# Side-chain swaps in a minibinder against beta-hydroxyacyl-ACP dehydratase

The target was beta-hydroxyacyl-ACP dehydratase from Planctomycetota.

Target sequence: MPAEHIIDFDAIDLSEVIATRDDLAVFLKQRGRFAMLDGILYENVEEQVIVGFKEIRSDDWWTEDHIPGRPLFPGALMCETAAQLGTYDYMKHRGQVEDGSFVGFGGLDRVRFRGIVEPECRMIFAVRLTRARRSMFVYKTQGFVDRRLVFEAEVIGVVV

Starting binder: GRRFFFSFDANAAASDLFEALKPYADIEVLSIDDDGDVEARIRFHKPIPSLAEVFDEAMRKYFNQ

Structure prediction before any mutation:
């Protein structure tokens, strides 16, 4: 059965970057090549949804450590990008994280890879908060290329 | 040697990814549907700050053997 999409591409405006890499770095600790997101395109705090993107480029660091001559964006990096997007939304809008606490990647549920992702493209990530507790949260996450669902997972974050 | 890559022939790609994560996580394959899409659950033994760092490290070890 087809997965229900977090977003309706015909109903939302994704034409402008509303938060940049520098804005993301206020809330996310990953730096350099490990800062995966290129920006945020849409937020709806009441519906608990946020949409970001990554430009998938043939000259990025992950292409040189992969299969020579056929750079495919790794599934593990799709998971990480989705997790960073969820963590950004959580840190900015949802939770109260005490000074000295840290948000870690706890796990993944229902990880599915539904299509290949090749340079050059923009991969759209959409996430929705589905569960929050004192020390953990869960986001439903989906990744799209050309509006086609290519990745989905539930991302589990842990406040330590 | 064995290639470490992420294709979307779900059985092959999932297996290579899961092998790379095995030292860091408990991995459970929940289902494989008629299209060959793998559904999995991954629980890190302890929370990690970045899966990208773990992936980068695993790839370096794999290609350096």
């Amino acid at each position: 059965m087809p997965a229900e999409h977090i977003i309706d591409f015909d109903a939302i405006d994704l034409s402008e970057v509303i938060a940049t890499r520098d804005d993301l770095a206020v809330f996310l600790k990953q730096r350099g090549r490990f800062a995966m997101l290129d920006g945020i395109l849409y937020e709806n705090v009441e519906e608990q949804v946020i949409v970001g993107f990554k430009e998938i480029r043939s000259d990025d660091w992950w292409t040189e450590d992969h299969i020579p001559g056929r750079p495919l964006f790794p599934g593990a990096l799709m998971c990480e990008t989705a997790a960073q997007l969820g963590t950004y939304d959580y840190m900015k809008h949802r939770g109260q994280v005490e000074d000295g606490s840290f948000v870690g990647f706890g796990g993944l549920d229902r990880v599915r890879f539904r299509g290949i992702v090749e340079p050059e493209c923009r991969m759209i990530f959409a996430v929705r908060l589905t569960r929050a507790r004192r020390s953990m949260f869960v986001y439903k996450t989906q990744g799209f290329v050309d509006r086609r669902l290519v990745f989905e997972a539930e991302v589990i974050g842990v406040v330590v | 040697g064995r290639r470490f890559f992420f294709s979307f022939d779900a059985n092959a790609a999932a297996s290579d990814l899961f092998e790379a994560l095995k030292p860091y996580a408990d991995i459970e394959v929940l289902s494989i549907d008629d299209d060959g899409d793998v559904e999995a659950r991954i629980r890190f033994h302890k929370p990690i700050p970045s899966l990208a760092e773990v992936f980068d490290e695993a790839m370096r070890k794999y290609f350096n053997q």

Every structure and outcome described here was predicted by a model, and none was measured.

## Round 1

The binder received leucine in place of Ala40 and valine in place of Ile42, both in its second strand. Their backbones had paired with a target strand, Ala40 at Arg110 and Val111, and Ile42 at Leu108, which it also packed against.

The calculation favored the pair, and this design became the parent for the next swaps. Both positions kept their contacts, while binder Asp16 and Leu30 gained packing against target His66 and Arg110, respectively. A small shift in fit may explain the gain, but neither swap was tested alone.

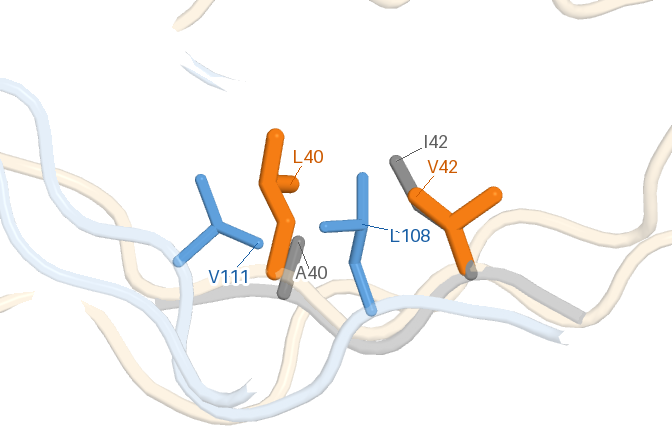
Leucine in place of Ala40 and valine in place of Ile42, with old side chains gray, new ones orange, and target Leu108 and Val111 blue. In every panel, a dashed line is a polar contact in that particular model; some don't hold up in repeat predictions, and the text doesn't count them.

## Round 2

Isoleucine went in place of Val38, which grazed target Val111 and Arg112, and lysine in place of Phe63, which rested on target Asp65, His66 and Pro68.

The variant ranked level with the parent and was dropped. Ile38 stayed peripheral, and Lys63 formed a salt bridge with target Asp65, perhaps offsetting the lost aromatic packing.

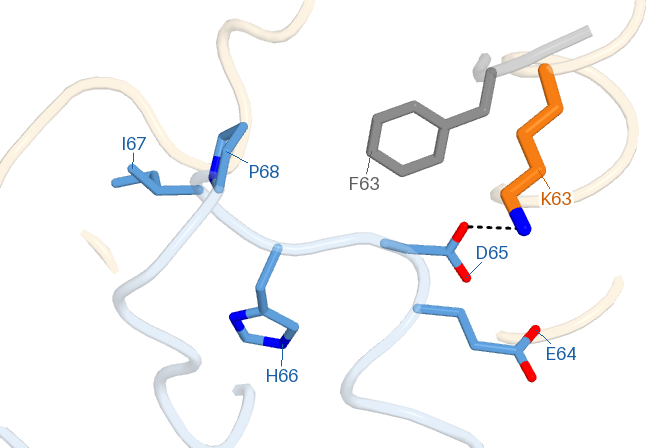
Lysine in place of Phe63, beside target Asp65, His66 and Pro68.

## Round 3

This round put glycine in place of Asp9 and valine in place of Leu51. Asp9 had touched target Ile116, while Leu51, in the second helix, lay against target Ala76, Glu80 and Phe105.

Predicted binding hardly changed, so the parent stayed. Gly9 only brushed the target, but Val51 kept leucine's partners, suggesting that a shorter hydrophobic side chain sufficed.

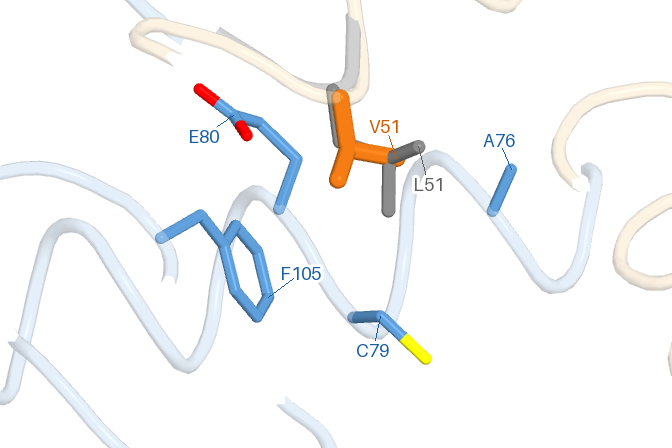
Valine in place of Leu51, among target Ala76, Cys79, Glu80 and Phe105.

## Round 4

The swaps were glutamate in place of Pro47, a loop residue lying on target Gly104 and Val158, and phenylalanine in place of Ala52, which met target Phe34 and Glu80.

The design scored below the parent. Glu47 found no stable partner, Phe52 retained only target Phe34, and binder Phe44 lost its backbone hydrogen bond to target Gly106. A looser loop or crowding by the new ring could have been responsible.

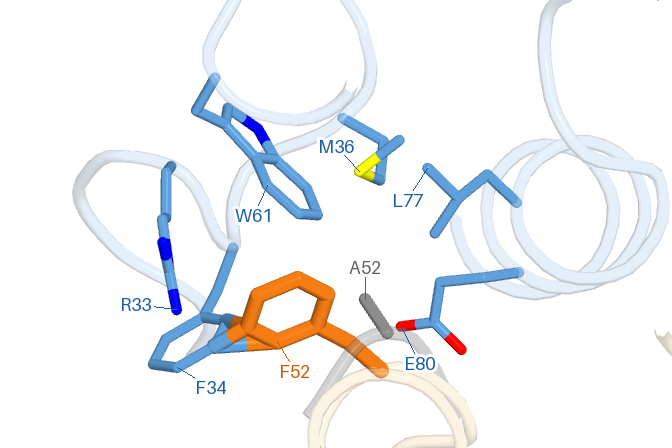
Phenylalanine in place of Ala52, near target Phe34, Trp61 and Glu80.

## Round 5

Proline went in place of Ala10, isoleucine in place of Asp37, and valine in place of Ile48. Ala10 had skimmed target Phe113 through Ile116, Asp37 had no steady partner, and Ile48 shared a backbone hydrogen bond with target Phe105.

The calculation showed no real preference, and the parent stood. Val48 kept the backbone bond and Ile37 reached target Arg112, but binder Asp16 let go of target Pro74 and Gly75. Gains and losses may have cancelled.

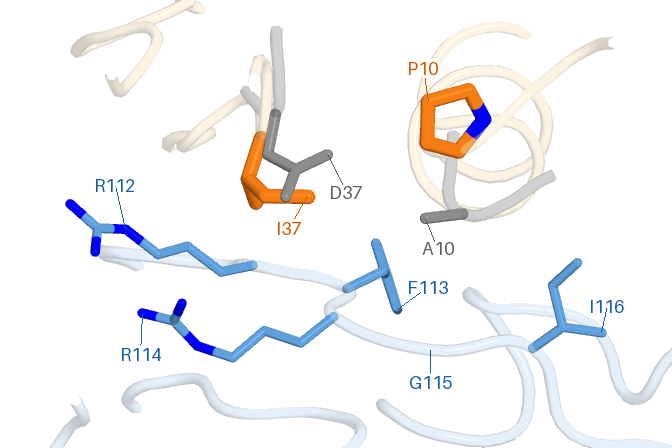
Proline in place of Ala10 and isoleucine in place of Asp37, along target Arg112 through Ile116.

## Round 6

The binder took histidine in place of Arg41, methionine in place of Ile48, and glutamate in place of Leu51. Arg41 had formed a salt bridge with target Asp109, Ile48 had bonded to the backbone of target Phe105, and Leu51 had nestled among target Ala76, Glu80 and Phe105.

This variant ranked far worse than the parent and could not be placed reliably on the target. Burying a carboxylate beside target Glu80 was a plausible cause, though removing Arg41 could also have mattered.

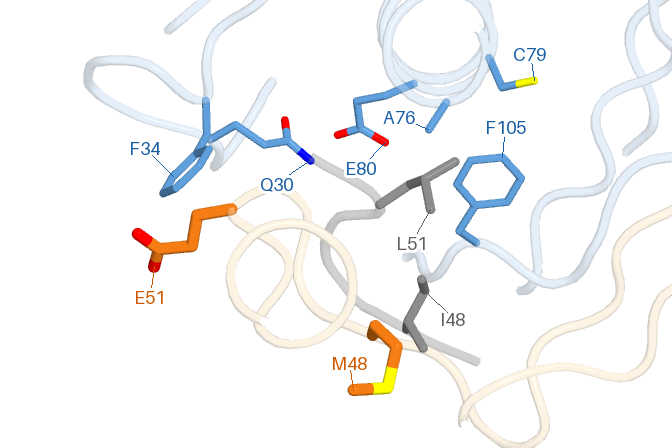
Glutamate in place of Leu51 and methionine in place of Ile48, overlaid on the parent's pose near target Ala76, Glu80 and Phe105.

## Round 7

Serine was tried in place of Val38, on the fringe of target Val111 and Arg112, with methionine in place of Glu53, which leaned on target Phe34.

The pair was disfavored relative to the parent. Both positions kept their partners, so their own contacts did not explain the drop. Binder Asp16 lost several contacts, possibly because serine supported the binder's strand and fold less well than valine.

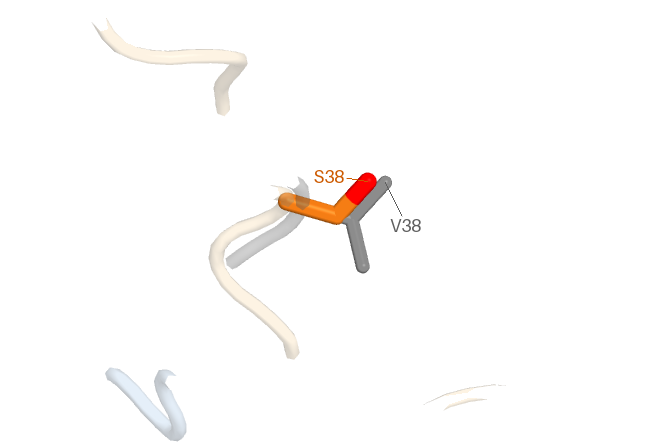
Serine in place of Val38, with no target residue near enough to draw.

## Round 8

Next came glutamine in place of Glu39 and serine in place of Asp56. These acids had formed salt bridges with target Arg112 and Arg33, respectively.

Together the swaps were predicted to diminish binding, and they were discarded. Both new residues still packed against the target, but both salt bridges vanished, suggesting that charge pairing helped at one site or both.

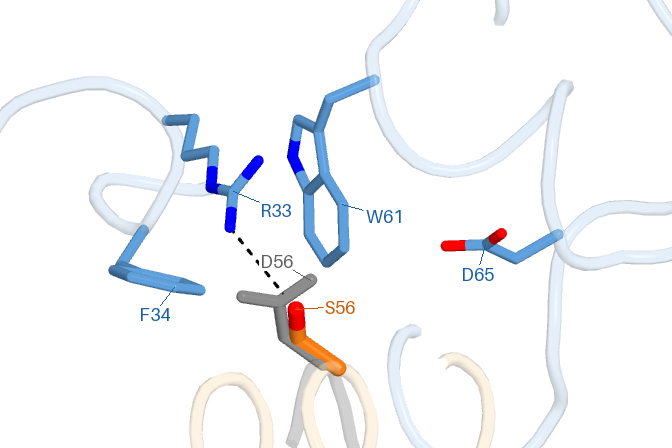
Serine in place of Asp56, beside target Arg33, Phe34, Trp61 and Asp65.

## Round 9

This variant had glutamate in place of Asp16, threonine in place of Asp37, and leucine in place of Met59. From the first helix, Asp16 had engaged target His66, Pro74 and Gly75. Asp37 had been free, and Met59 had touched target Asp65.

It scored about even with the parent, which was retained. Glu16 kept only the hydrogen bond to target His66, Thr37 met target Arg112, and Leu59 preserved methionine's contact. The new strand packing may have balanced the losses.

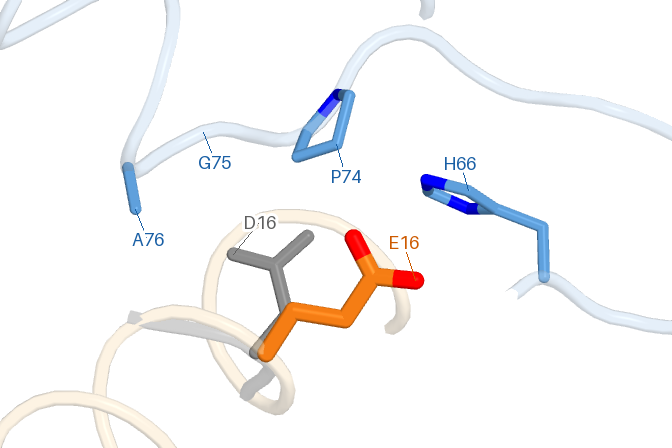
Glutamate in place of Asp16, near target His66, Pro74 and Gly75.

## Round 10

Leucine went in place of Asp16, the hydrogen-bond partner of target His66, and arginine in place of Phe44, which covered target Phe105, Gly106 and Gly107.

The result fell far below the parent, with no dependable bound arrangement. Glycines leave a flat backbone surface that probably suited a ring better than a charged chain, although losing Asp16 may have contributed.

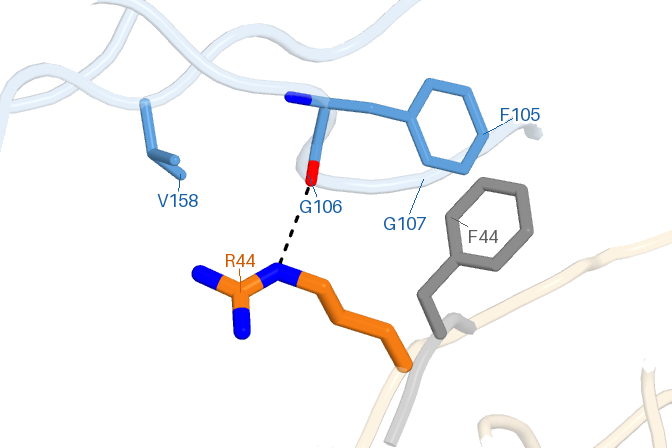
Arginine in place of Phe44, by target Phe105, Gly106, Gly107 and Val158.

## Round 11

The swaps were tryptophan in place of Asp56, which paired with target Arg33 but sat near the like charge of target Asp65, and asparagine in place of Phe63, which lay on target Asp65, His66 and Pro68.

The ranking barely moved, and neither swap was kept. Asn63 made little contact, while Trp56 spread over target Arg33, Phe34 and Trp61. Its broad ring may have compensated for the missing salt bridge as serine could not.

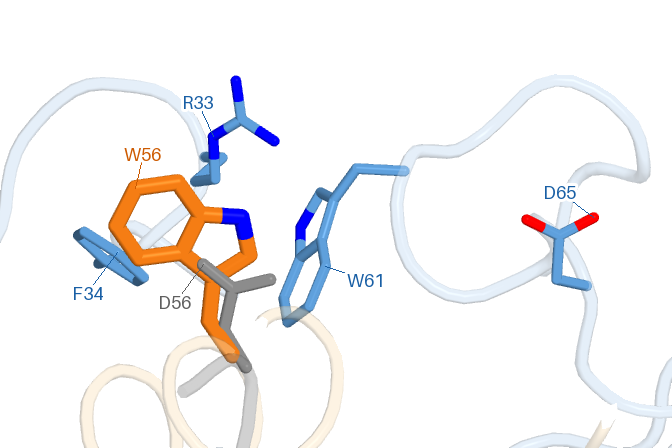
Tryptophan in place of Asp56, beside target Arg33, Phe34 and Trp61.

## Round 12

Leucine was put in place of Ala10, at the edge of target Phe113, and alanine in place of Leu51, which contacted target Ala76, Glu80 and Phe105.

Predicted binding was essentially unchanged, leaving the parent in place. Ala51 packed only against target Phe105 but kept its backbone hydrogen bond to target Glu80. Leu10 settled onto target Phe113, perhaps masking a cost of the smaller residue.

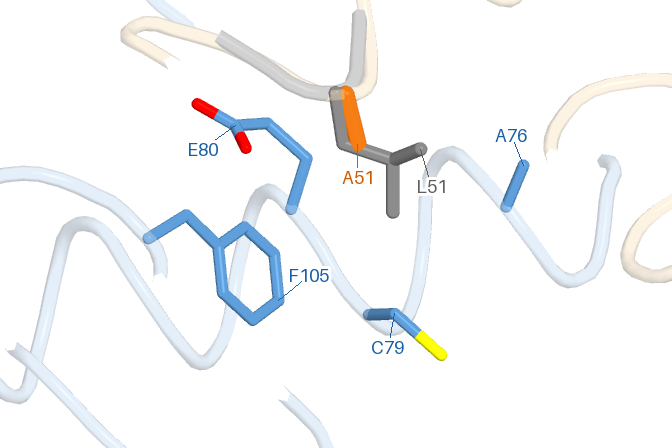
Alanine in place of Leu51, among target Ala76, Glu80 and Phe105.

## Round 13

This round combined isoleucine in place of Asp37, valine in place of Leu51, and glutamate in place of Asp56. Asp37 had lacked a partner, Leu51 had touched target Ala76, Glu80 and Phe105, and Asp56 had met target Arg33, Phe34 and Trp61.

The trio ranked better and became the parent. Ile37 lay along target Arg112 and Arg114, Val51 still packed against target Ala76 and Phe105, and binder Ala52 gained a backbone hydrogen bond to target Glu80. Glu56 kept the salt bridge without the close approach to target Asp65. Relief of that repulsion may have helped, since the other two swaps had appeared in neutral variants, but Glu56 was never isolated.

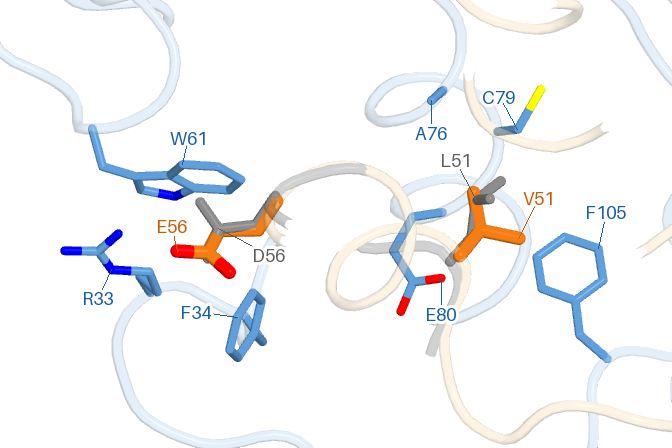
Valine in place of Leu51 and glutamate in place of Asp56, with target Arg33, Phe34, Trp61, Ala76, Glu80 and Phe105.

## Round 14

Glutamine went in place of Asp9, now only brushing target Ile116, and arginine in place of Phe63, which rested on target Asp65.

The design scored above the parent, and both swaps were carried forward. Gln9 remained marginal, Arg63 formed a salt bridge with target Asp65, and binder Asp16 regained its hold on target His66. The charge pair plausibly helped, though lysine had made the same bridge in round 2, on another parent, without a net gain.

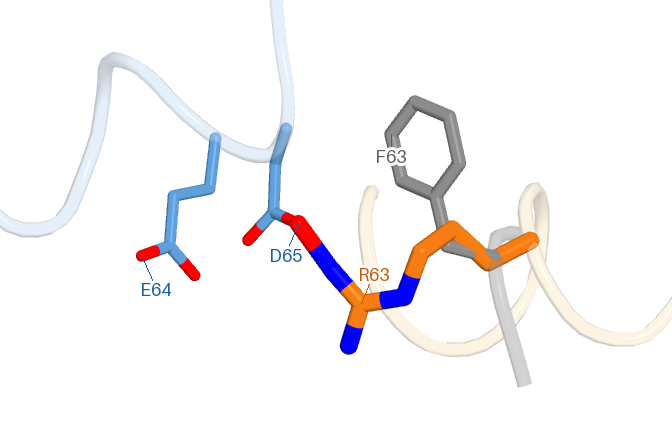
Arginine in place of Phe63, next to target Glu64 and Asp65.

## Round 15

The binder received glycine in place of Phe8, proline in place of Ala10, and lysine in place of Arg63. Phe8 had no lasting contact, Ala10 grazed target Phe113, and Arg63 paired with target Asp65.

The calculation rated it much like the parent, which stayed. Gly8 remained unengaged, Pro10 met target Arg114 and Gly115, and Lys63 paired with target Glu64. Either acid apparently could serve as a partner.

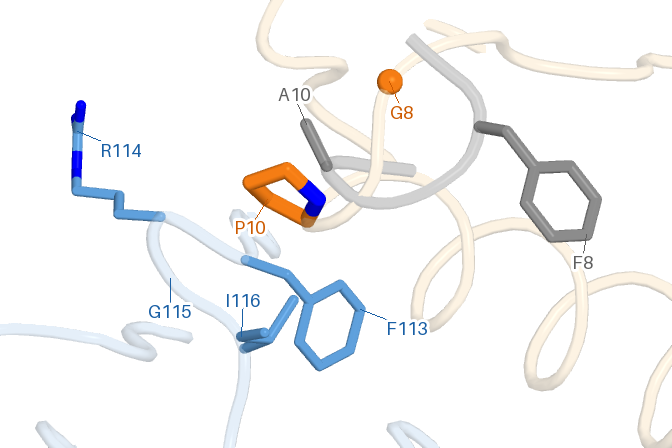
Proline in place of Ala10 and glycine in place of Phe8, near target Phe113 through Ile116.

## Round 16

The swaps were aspartate in place of Leu17, glutamine in place of Leu30, and leucine in place of Arg43. Leu17 had packed against target Ala76, Cys79 and Phe113, and Leu30 against target Arg110, while Arg43 scarcely reached target Gly106.

The calculation disfavored the set, and it was dropped. Asp17 traded the packing for a hydrogen bond to the backbone of target Gly75, Gln30 lost contact, and Leu43 stayed marginal. Charge in a hydrophobic patch seemed the likeliest cost, though it was not tested alone.

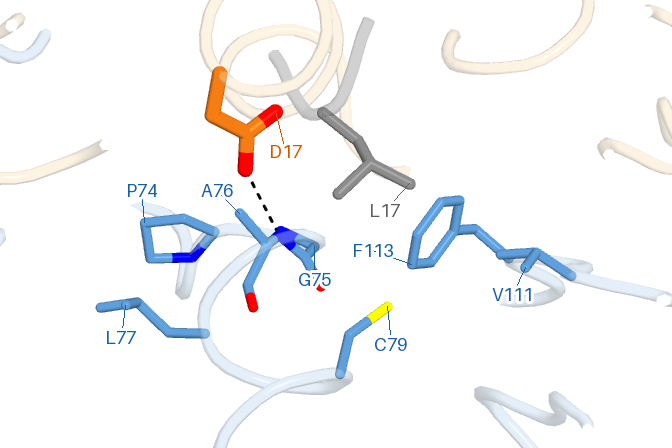
Aspartate in place of Leu17, among target Gly75, Ala76, Cys79 and Phe113.

## The resulting design

The round 14 design was the best overall and ranked far better than the start. It carried Gln9, Ile37, Leu40, Val42, Val51, Glu56 and Arg63, and its interface was predicted with confidence.

Final binder: GRRFFFSFQANAAASDLFEALKPYADIEVLSIDDDGIVELRVRFHKPIPSVAEVFEEAMRKYRNQ

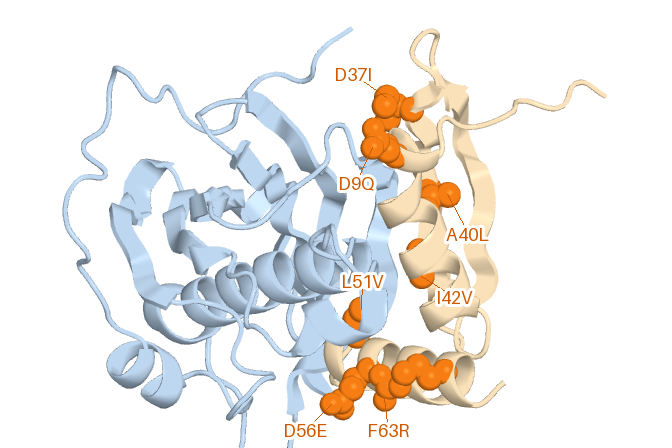
The final complex, with the target pale blue, the binder pale orange, and side chains that differ from the start as orange spheres.

## What the predictions favored

The predictions favored a binder whose backbone, at positions 40, 42, 44 and 48, paired with the target strand from Phe105 to Val111. Hydrophobic binder residues surrounded this pairing: Phe44 over target Gly106 and Gly107, Leu17 against target Phe113, Val51 against target Ala76 and Phe105, and the unvaried Phe55 against target Pro74 and Leu77.

Around that core they favored complementary charges, with binder acids at 39 and 56 facing target Arg112 and Arg33, and binder arginines at 41 and 63 facing target Asp109 and Asp65. There was some latitude, as position 56 tolerated tryptophan and 63 accepted several side chains.

The changes to avoid, each inferred from combined swaps, were charge at binder positions 17, 44, 47 or 51, bulk at 52, serine at 38, and removal of both acids at 39 and 56.